# Substitutions in a minibinder against an APCDD1 domain-containing protein

The target is an APCDD1 domain-containing protein from Stappiaceae, or possibly one domain of it.

Target sequence: MRPTAIALCLALTVVAAETRAEPVVPASLQGEWTTDCLPIGRAGRHGMITRLVVDGSGQMSAWSQVFASNACREPTVQAQYRSQLLELQEDPEALRITHRIESILLKTNRDEVTAVYNDPETAAGCGLTGWQTHIARPVDGRSCSVFDLPEAGETLLDRVWVDGNGVAFGAYPLKWSVRTEDDLAKVPSAVRFYRTGY

Starting binder sequence: MTDEEIDKEEDEVFEKFIEFYKKKFGVNPEELKKLLKKAKKAGEGLDPKEFILFFVSLVGKNFLKDRKDFDKNEVEKELLKAYGEKLSK

In silico complex, binder last:
């Protein structure tokens, strides 16, 4: 007596769950990475350093530290980013990735920045009040300044170029908004990540 | 370019922004200067295009709410043009 197509489908569903593809994260992408001090802001007078950790399970954790100066002194605000790689697909020059946002947090580093985040006229506080210096808060899915941040659970696209000198993304760490193939970068951004701590 | 020279050139562009809003929409220049000071602090990490979008949104919300003659996109274009002519060089 053979299982019916219905029973076979249920058994295949269980087997499929057990055999579902986990992301195969290349060893060349795994590890700890950092950018140099990037000039950002008007006339490039401010700075940002992003640290990125990619583990073997595809968890991506990043800290983008903003500074008042382009010598990356005087921390002002830090973004903390967590996502999970879902799919990596090779294309001729890069890895096309999808990743699910798990959390985005912001932390103010100075009292005067906290005051700006708490000022309703500035829109910097993501529609929140009660910011406290050095206390990270979830901001995924919120509108902060001109940015509409992705929600927790939202899937984003990117391209990643990995070579012996480093890693570059098409969008990350500067953009958090690529949701469709039409918006997917075809070339790496100018921001390079260099391996640290290995 | 020194920080002082950059500040001077930015101030010149921002004075053009203030004059634009005064002439076009009658926004009080002193009130707009106060908002600009706050916007500069809130938008330190924004590149010029992002900052202009941010500032236009703030001015609209704080001074031009319900104005029928306020076209956000057209104002953004005008301010981006003024910025590009002065600070992109």
């Amino acid at each position: 007596m053979r299982p019916t197509a219905i029973a076979l489908c249920l058994a295949l569903t269980v087997v499929a769950a057990e055999t579902r593809a986990e992301p195969v994260v290349p060893a060349s992408l795994q590890g700890e990475w950092t950018t140099d001090c990037l000039p950002i802001g008007r006339a490039g007078r401010h700075g940002m350093i992003t640290r990125l950790v990619v583990d073997g399970s595809g968890q991506m954790s990043a800290w983008s530290q903003v500074f008042a100066s382009n010598a990356c002194r005087e921390p002002t605000v830090q973004a903390q980013y967590r996502s999970q790689l879902l799919e990596l697909q090779e294309d001729p020059e890069a890895l096309r990735i999808t990743h699910r946002i798990e959390s985005i947090l912001l932390k103010t580093n100075r009292d005067e920045v906290t005051a700006v985040y708490n000022d309703p006229e500035t829109a910097a506080g993501c529609g929140l009040t009660g910011w406290q210096t050095h206390i990270a808060r979830p901001v995924d899915g919120r509108s902060c300044s001109v940015f509409d941040l992705p929600e927790a659970g939202e899937t984003l696209l990117d391209r990643v170029w990995v070579d012996g000198n480093g890693v570059a993304f098409g969008a990350y760490p500067l953009k958090w908004s690529v949701r469709t193939e039409d918006d997917l970068a075809k070339v790496p951004s100018a921001v390079r990540f260099y391996r640290t701590g290995y | 370019m020194t920080d002082e020279e950059i500040d001077k050139e930015e101030d010149e562009v921002f004075e053009k922004f203030i004059e634009f809003y005064k002439k076009k929409f009658g926004v009080n220049p002193e009130e707009l200067k106060k908002l600009l000071k706050k916007a500069k602090k809130a938008g330190e990490g924004l590149d010029p295009k992002e900052f202009i979008l941010f500032f236009v949104s703030l001015v609209g919300k704080n001074f031009l709410k319900d104005r029928k003659d306020f076209d956000k996109n057209e104002v953004e274009k005008e301010l981006l043009k003024a910025y590009g002519e002065k600070l992109s060089k």

All structures and outcomes described here come from computational prediction, not from experimental measurement.

## Around the target's Arg42 and Val146

The first variant puts aspartate in place of the binder's Glu10 and tyrosine in place of its Lys40. Glu10, in helix 1, lies against the target's Arg42 and forms a salt bridge with it, while Lys40, in helix 2, only grazes that arginine. Predicted binding is reduced, and the starting design remains the parent. The variant cannot be placed reliably on the target. Aspartate may be too short for the salt bridge, or tyrosine may fit poorly, but the effects cannot be separated.

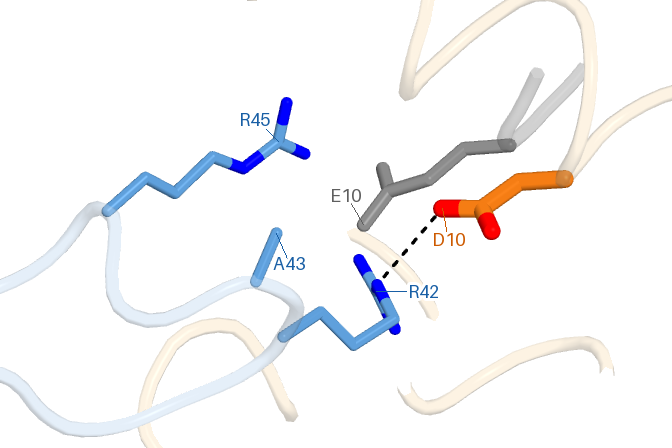
Aspartate in place of Glu10 near the target's Arg42, Ala43 and Arg45, with the old side chain gray, the new one orange and target residues blue. These views use one predicted model apiece and draw its polar contacts as dashes; the discussion ignores those that don't recur across predictions.

Next comes isoleucine in place of the binder's Phe54, a helix 3 residue whose ring rests on the target's Thr122, Ser145 and Val146. Predicted affinity decreases sharply. No dependable binding geometry emerges, which suggests that hydrophobicity alone is insufficient: a short, branched side chain probably cannot cover the same surface as a flat ring.

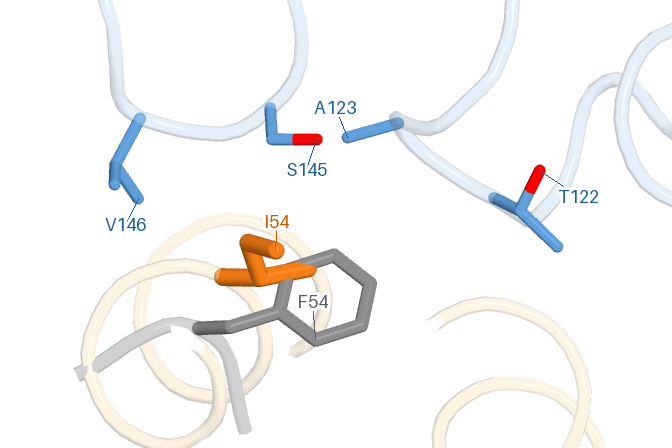
Isoleucine in place of Phe54, with the target's Thr122, Ala123, Ser145 and Val146.

Another variant combines serine in place of Phe54 with aspartate in place of the binder's Leu46. This loop leucine contacts the target's Phe147 and makes a main-chain hydrogen bond with Arg42. The pair is computed to be strongly unfavorable, and the arrangement of the complex becomes uncertain. Both substitutions put small polar groups where nonpolar ones met the target, so either could be responsible.

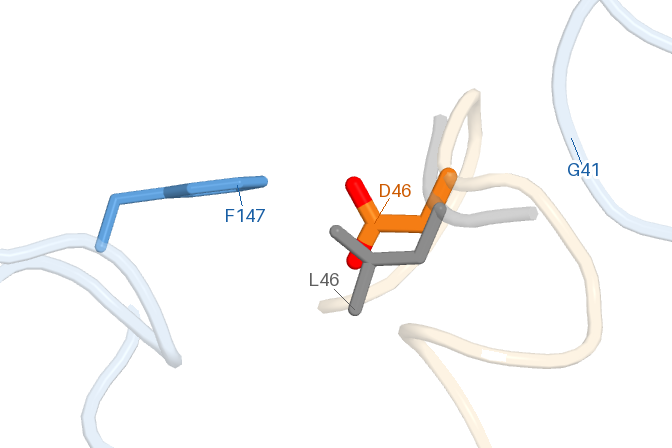
Aspartate in place of Leu46, overlaid on the parent's pose, with the target's Gly41 and Phe147.

## The target's Arg45 and Phe147

Asp7, in the binder's helix 1, forms a salt bridge with the target's Arg45. With serine in its place, the variant underperforms in silico by a wide margin. The model finds no convincing way to seat it. Serine's short side chain may be unable to reach the arginine and keep a polar link there.

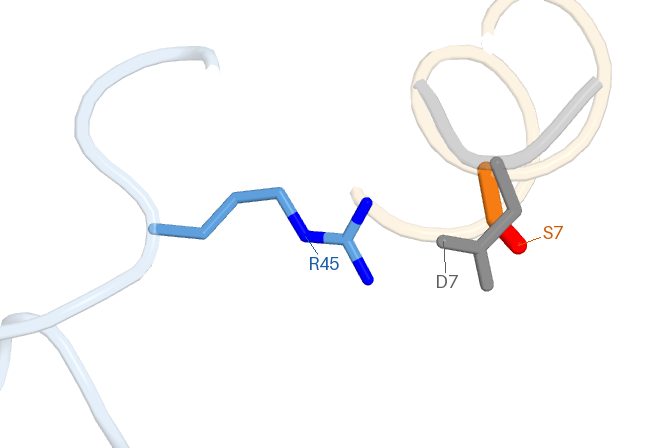
Serine in place of Asp7, with the target's Arg45.

Valine in place of the binder's Leu46 shortens the side chain that meets the target's Phe147. Predicted binding is essentially unchanged, and the parent is retained. Valine only brushes the target's Gly41, Arg42 and Val146. The binder's Gly45 gains a main-chain hydrogen bond with Gly41, while its Glu44 loses a hydrogen bond to the target's His46. The loop appears able to trade one set of contacts for another.

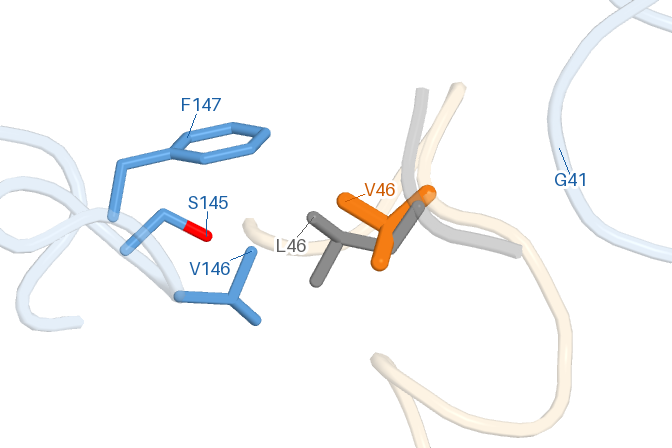
Valine in place of Leu46, with the target's Gly41, Ser145, Val146 and Phe147.

## The binder's helices 2 and 3

The binder's Lys38, in helix 2, forms salt bridges with the target's Asp119 and Glu121. Glutamine in its place brings a large decrease in predicted affinity. The binder's position on the target is no longer well defined. Glutamine can donate hydrogen bonds but carries no charge, so this acidic patch probably needs a positive partner.

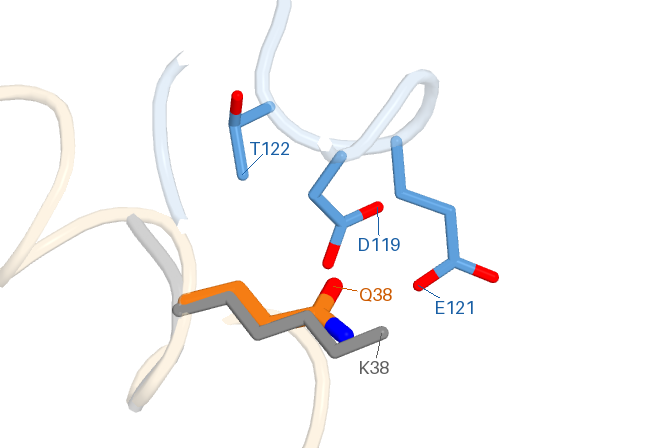
Glutamine in place of Lys38, overlaid on the parent's pose, with the target's Asp119, Glu121 and Thr122.

On the same helix, tryptophan goes in place of Lys40, which has only a glancing contact with the target's Arg42. Predicted binding is greatly reduced, and no trustworthy model of the complex results. The lysine's slight contact does not explain so large an effect. Since the earlier variant with tyrosine here also lost ground, bulky rings may be a poor fit at this position.

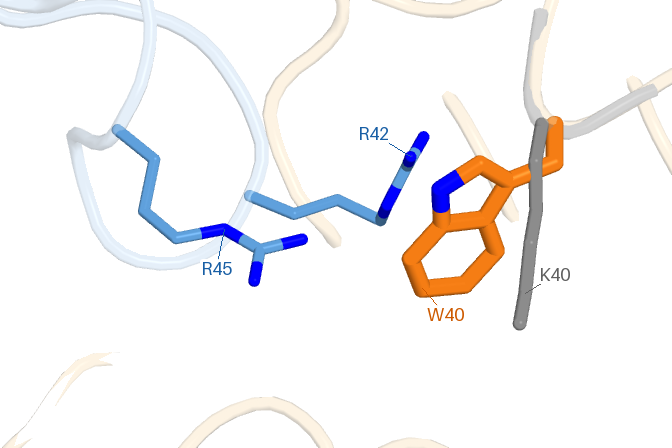
Tryptophan in place of Lys40, with the target's Arg42 and Arg45.

Tyrosine in place of the binder's Phe54 adds a hydroxyl to the ring lying on the target's Thr122, Ser145 and Val146. Predicted binding is improved, and this variant becomes the parent. Tyr54 keeps those contacts and adds a hydrogen bond to the backbone of Thr122. The binder's Glu10 also gains a salt bridge with the target's Arg45. Tyrosine likely suits this site because it preserves the aromatic surface that isoleucine and serine lack while engaging a nearby polar group.

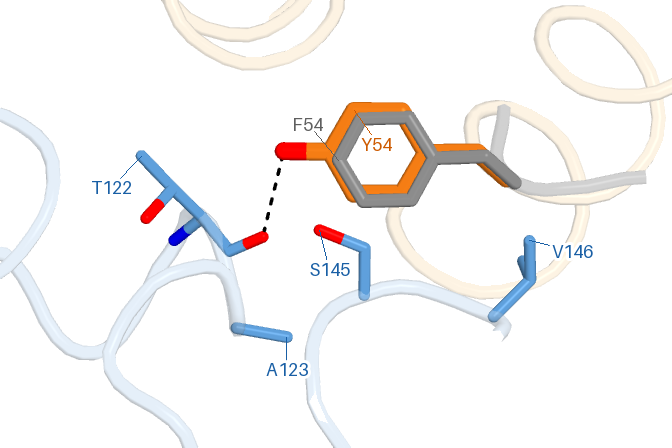
Tyrosine in place of Phe54, with the target's Thr122, Ala123, Ser145 and Val146.

## The binder's loop and the end of helix 2

Gly45, in the loop between the binder's helices 2 and 3, lightly touches the target's Ile40 and Gly41. With proline in its place, the variant outperforms the parent in silico and is carried forward. Pro45 sits against the target's Val66. Meanwhile, the binder's Glu10, Ala42 and Glu44 lose their salt bridge with Arg45, contact with Thr122 and hydrogen bond to His46, respectively. The new nonpolar contact and a stiffer loop may outweigh those losses.

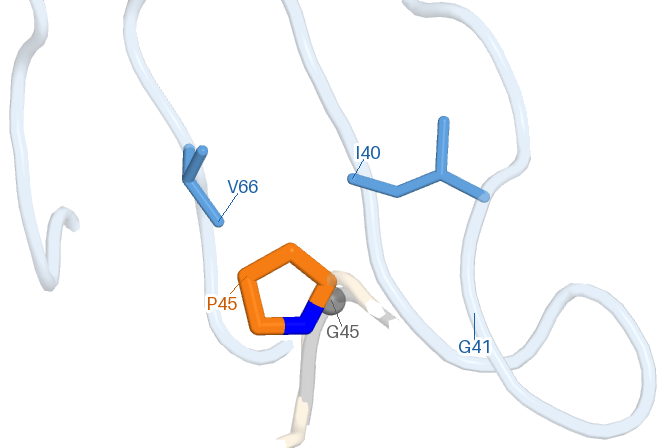
Proline in place of Gly45, with the target's Ile40, Gly41 and Val66.

Isoleucine then goes in place of the binder's Lys41, which leans on the target's Val116. Predicted affinity increases, making this the new parent. Ile41 spreads across Glu112, Val113 and Val116 on a target helix, where a branched hydrocarbon plausibly suits the valines better than lysine does. The binder's loop contacts change too: Glu44 touches and hydrogen-bonds to the target's Thr76, Leu46 reaches Val146, and Pro45 loses contact with Val66.

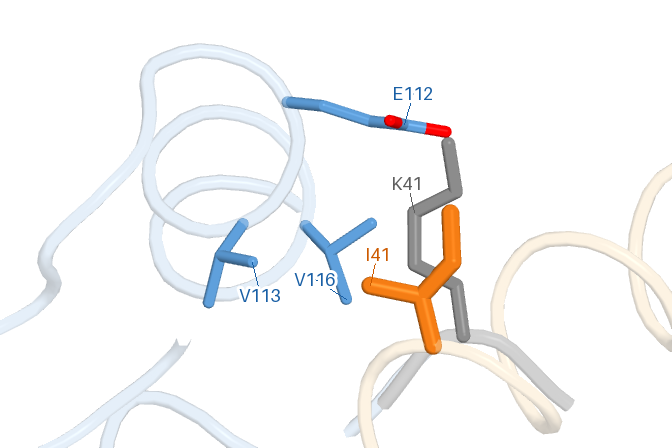
Isoleucine in place of Lys41, with the target's Glu112, Val113 and Val116.

The next variant has glycine in place of both Glu44 and Pro48 of the binder. Glu44 contacts the target's His46 and hydrogen-bonds to Thr76, while Pro48, early in helix 3, rests against Arg42. The combination is computed to be favorable, and both substitutions pass into the parent. Gly44 merely skims the target's Gly41, Arg42 and His46, and Gly48 skims Arg42. Helix 2, however, gains contacts: Leu35 meets the target's Glu121, and Lys38 and Ala42 meet Val116. Less bulk or more flexibility may let that helix settle closer, though neither glycine can be credited alone.

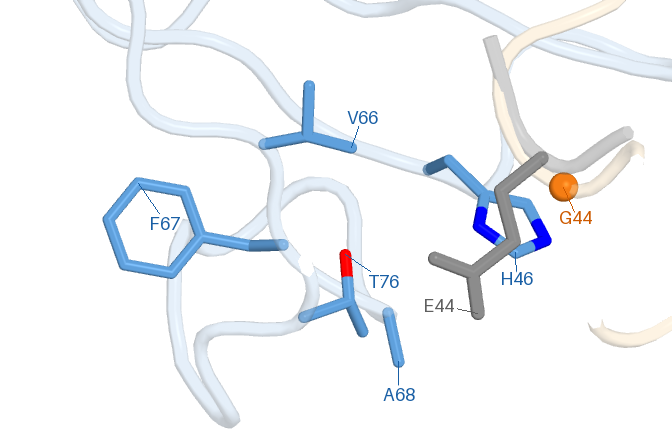
Glycine in place of Glu44, with the target's His46, Val66, Phe67, Ala68 and Thr76.

## The binder's phenylalanines beside the target's Arg42

In the current parent, Phe14 of helix 1 lies against the target's Arg42. Leucine in its place reduces predicted binding, so phenylalanine stays. Leu14 makes no lasting contact with the target, although the binder's Gly43 gains a backbone hydrogen bond to Arg42. An aromatic ring can engage arginine through both its broad surface and cation–π attraction, which leucine probably cannot replace.

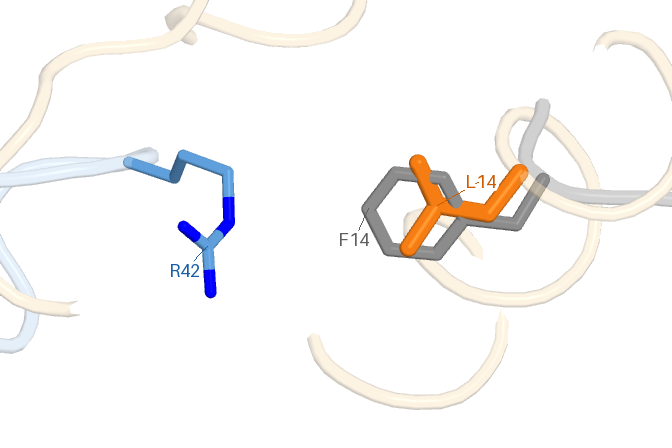
Leucine in place of Phe14, with the target's Arg42.

The binder's Phe51 meets the same arginine from helix 3. With leucine in its place, predicted affinity decreases steeply. Leu51 has no consistent target contact, and the binder also loses the contacts of Phe14 with Arg42 and Lys38 with Val116, plus a salt bridge from Asp3 to Arg45. In exchange, its Ile6 touches the target's Ala43, and its Glu9 and Glu10 pair with Arg42 and Arg45, respectively. Such widespread changes suggest that Phe51 helps position the whole binder.

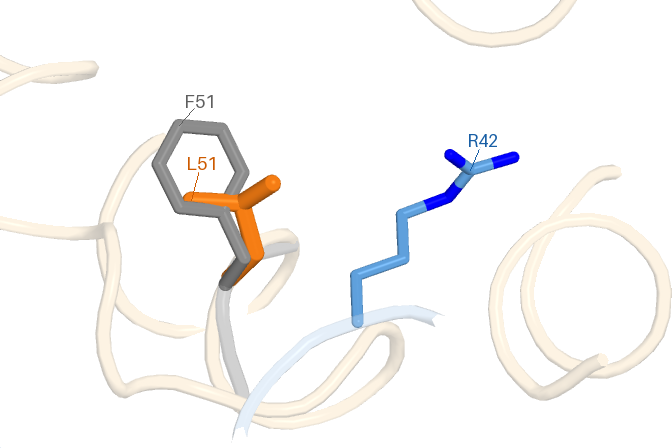
Leucine in place of Phe51, with the target's Arg42.

## Near the target's Arg45 and Val116

Glutamine goes in place of the binder's Ile6, which now lies along the target's Arg45. The variant performs about as well as the parent in silico and is not adopted. Gln6 makes only faint contact with the target's Ala43 and Arg45, while the binder's Asp3 nestles against Arg45. Hydrophobic contact from position 6 seems to contribute little.

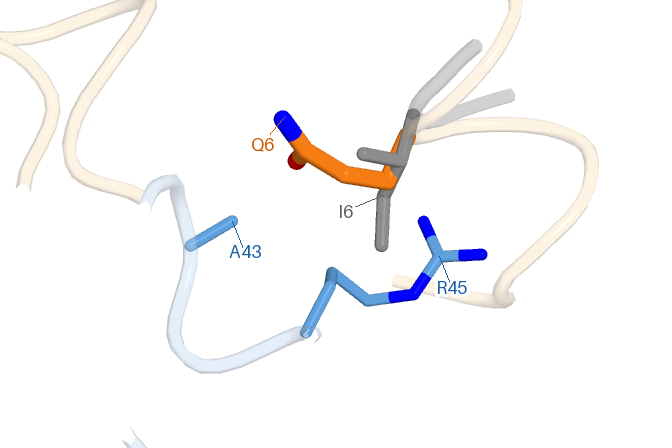
Glutamine in place of Ile6, with the target's Ala43 and Arg45.

The binder's Ala42, in helix 2, touches the target's Val116. Serine in its place is computed to be unfavorable. The Val116 contact persists, but the binder's Leu35 no longer meets the target's Glu121. A hydroxyl may be costly to bury beside valine, and serine also tends to support a helix less well than alanine.

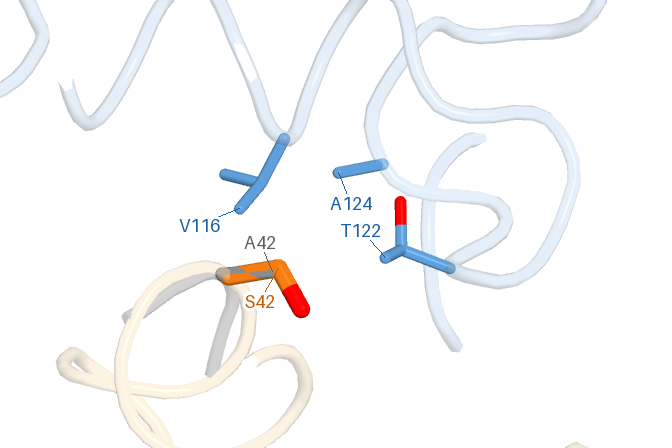
Serine in place of Ala42, with the target's Val116, Thr122 and Ala124.

Asparagine in place of the binder's Asp7 removes the charge from a salt-bridge partner of the target's Arg45. Predicted binding is about the same, and the parent stands. Asn7 hydrogen-bonds to Arg45, while the binder's Asp3 loses its salt bridge there. Compared with the serine variant, this suggests that reach and hydrogen bonding matter more than charge, although the two were made in different parents.

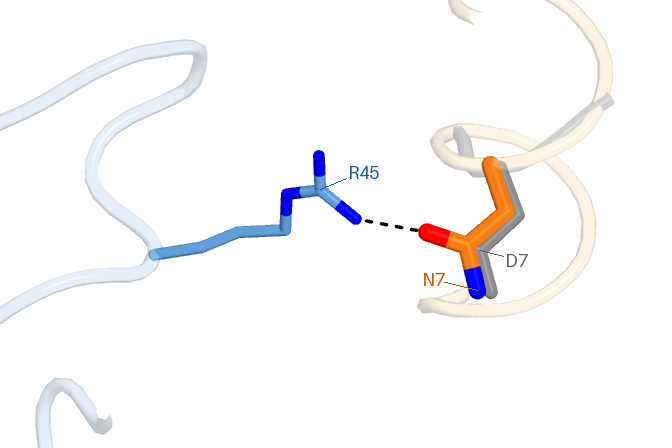
Asparagine in place of Asp7, with the target's Arg45.

## The resulting interface

The best design carries tyrosine in place of Phe54, proline in place of Gly45, isoleucine in place of Lys41, and glycine in place of both Glu44 and Pro48. Its predicted binding is greatly improved over the start, and its interface is modelled with confidence.

Final binder sequence: MTDEEIDKEEDEVFEKFIEFYKKKFGVNPEELKKLLKKAKIAGGPLDGKEFILYFVSLVGKNFLKDRKDFDKNEVEKELLKAYGEKLSK

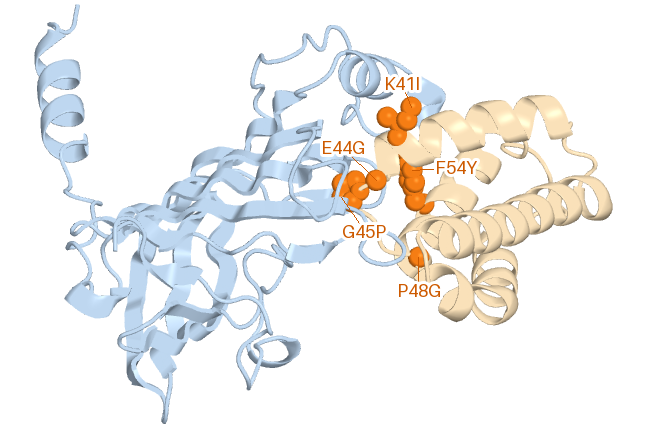
The whole final complex, with the target pale blue, the binder pale orange and side chains that differ from the start as orange spheres.

The predictions favor surrounding the target's Arg42 with aromatic rings at binder positions 14 and especially 51, alongside the salt bridge from Glu10. For the target's Arg45, they favor a polar partner with enough reach at position 7, either aspartate or asparagine. The target's Asp119 and Glu121 appear to need a positive charge at position 38.

Against the target's Thr122, Ser145 and Val146, position 54 does best in silico with tyrosine, which combines a ring with a hydrogen bond. Around the target's Val116, the preference is for nonpolar residues: isoleucine at 41 and alanine at 42. In and beside the binder's loop, the models favor proline at 45, which contacts the target's Val66 in the final complex, and glycines at 44 and 48 as a pair. Position 46 accepts leucine or valine, and position 6 isoleucine or glutamine.

The predictions argue against giving up the rings at binder positions 14, 51 and 54, neutralizing Lys38, placing serine at 7 or 42, and putting a bulky ring such as tryptophan at 40.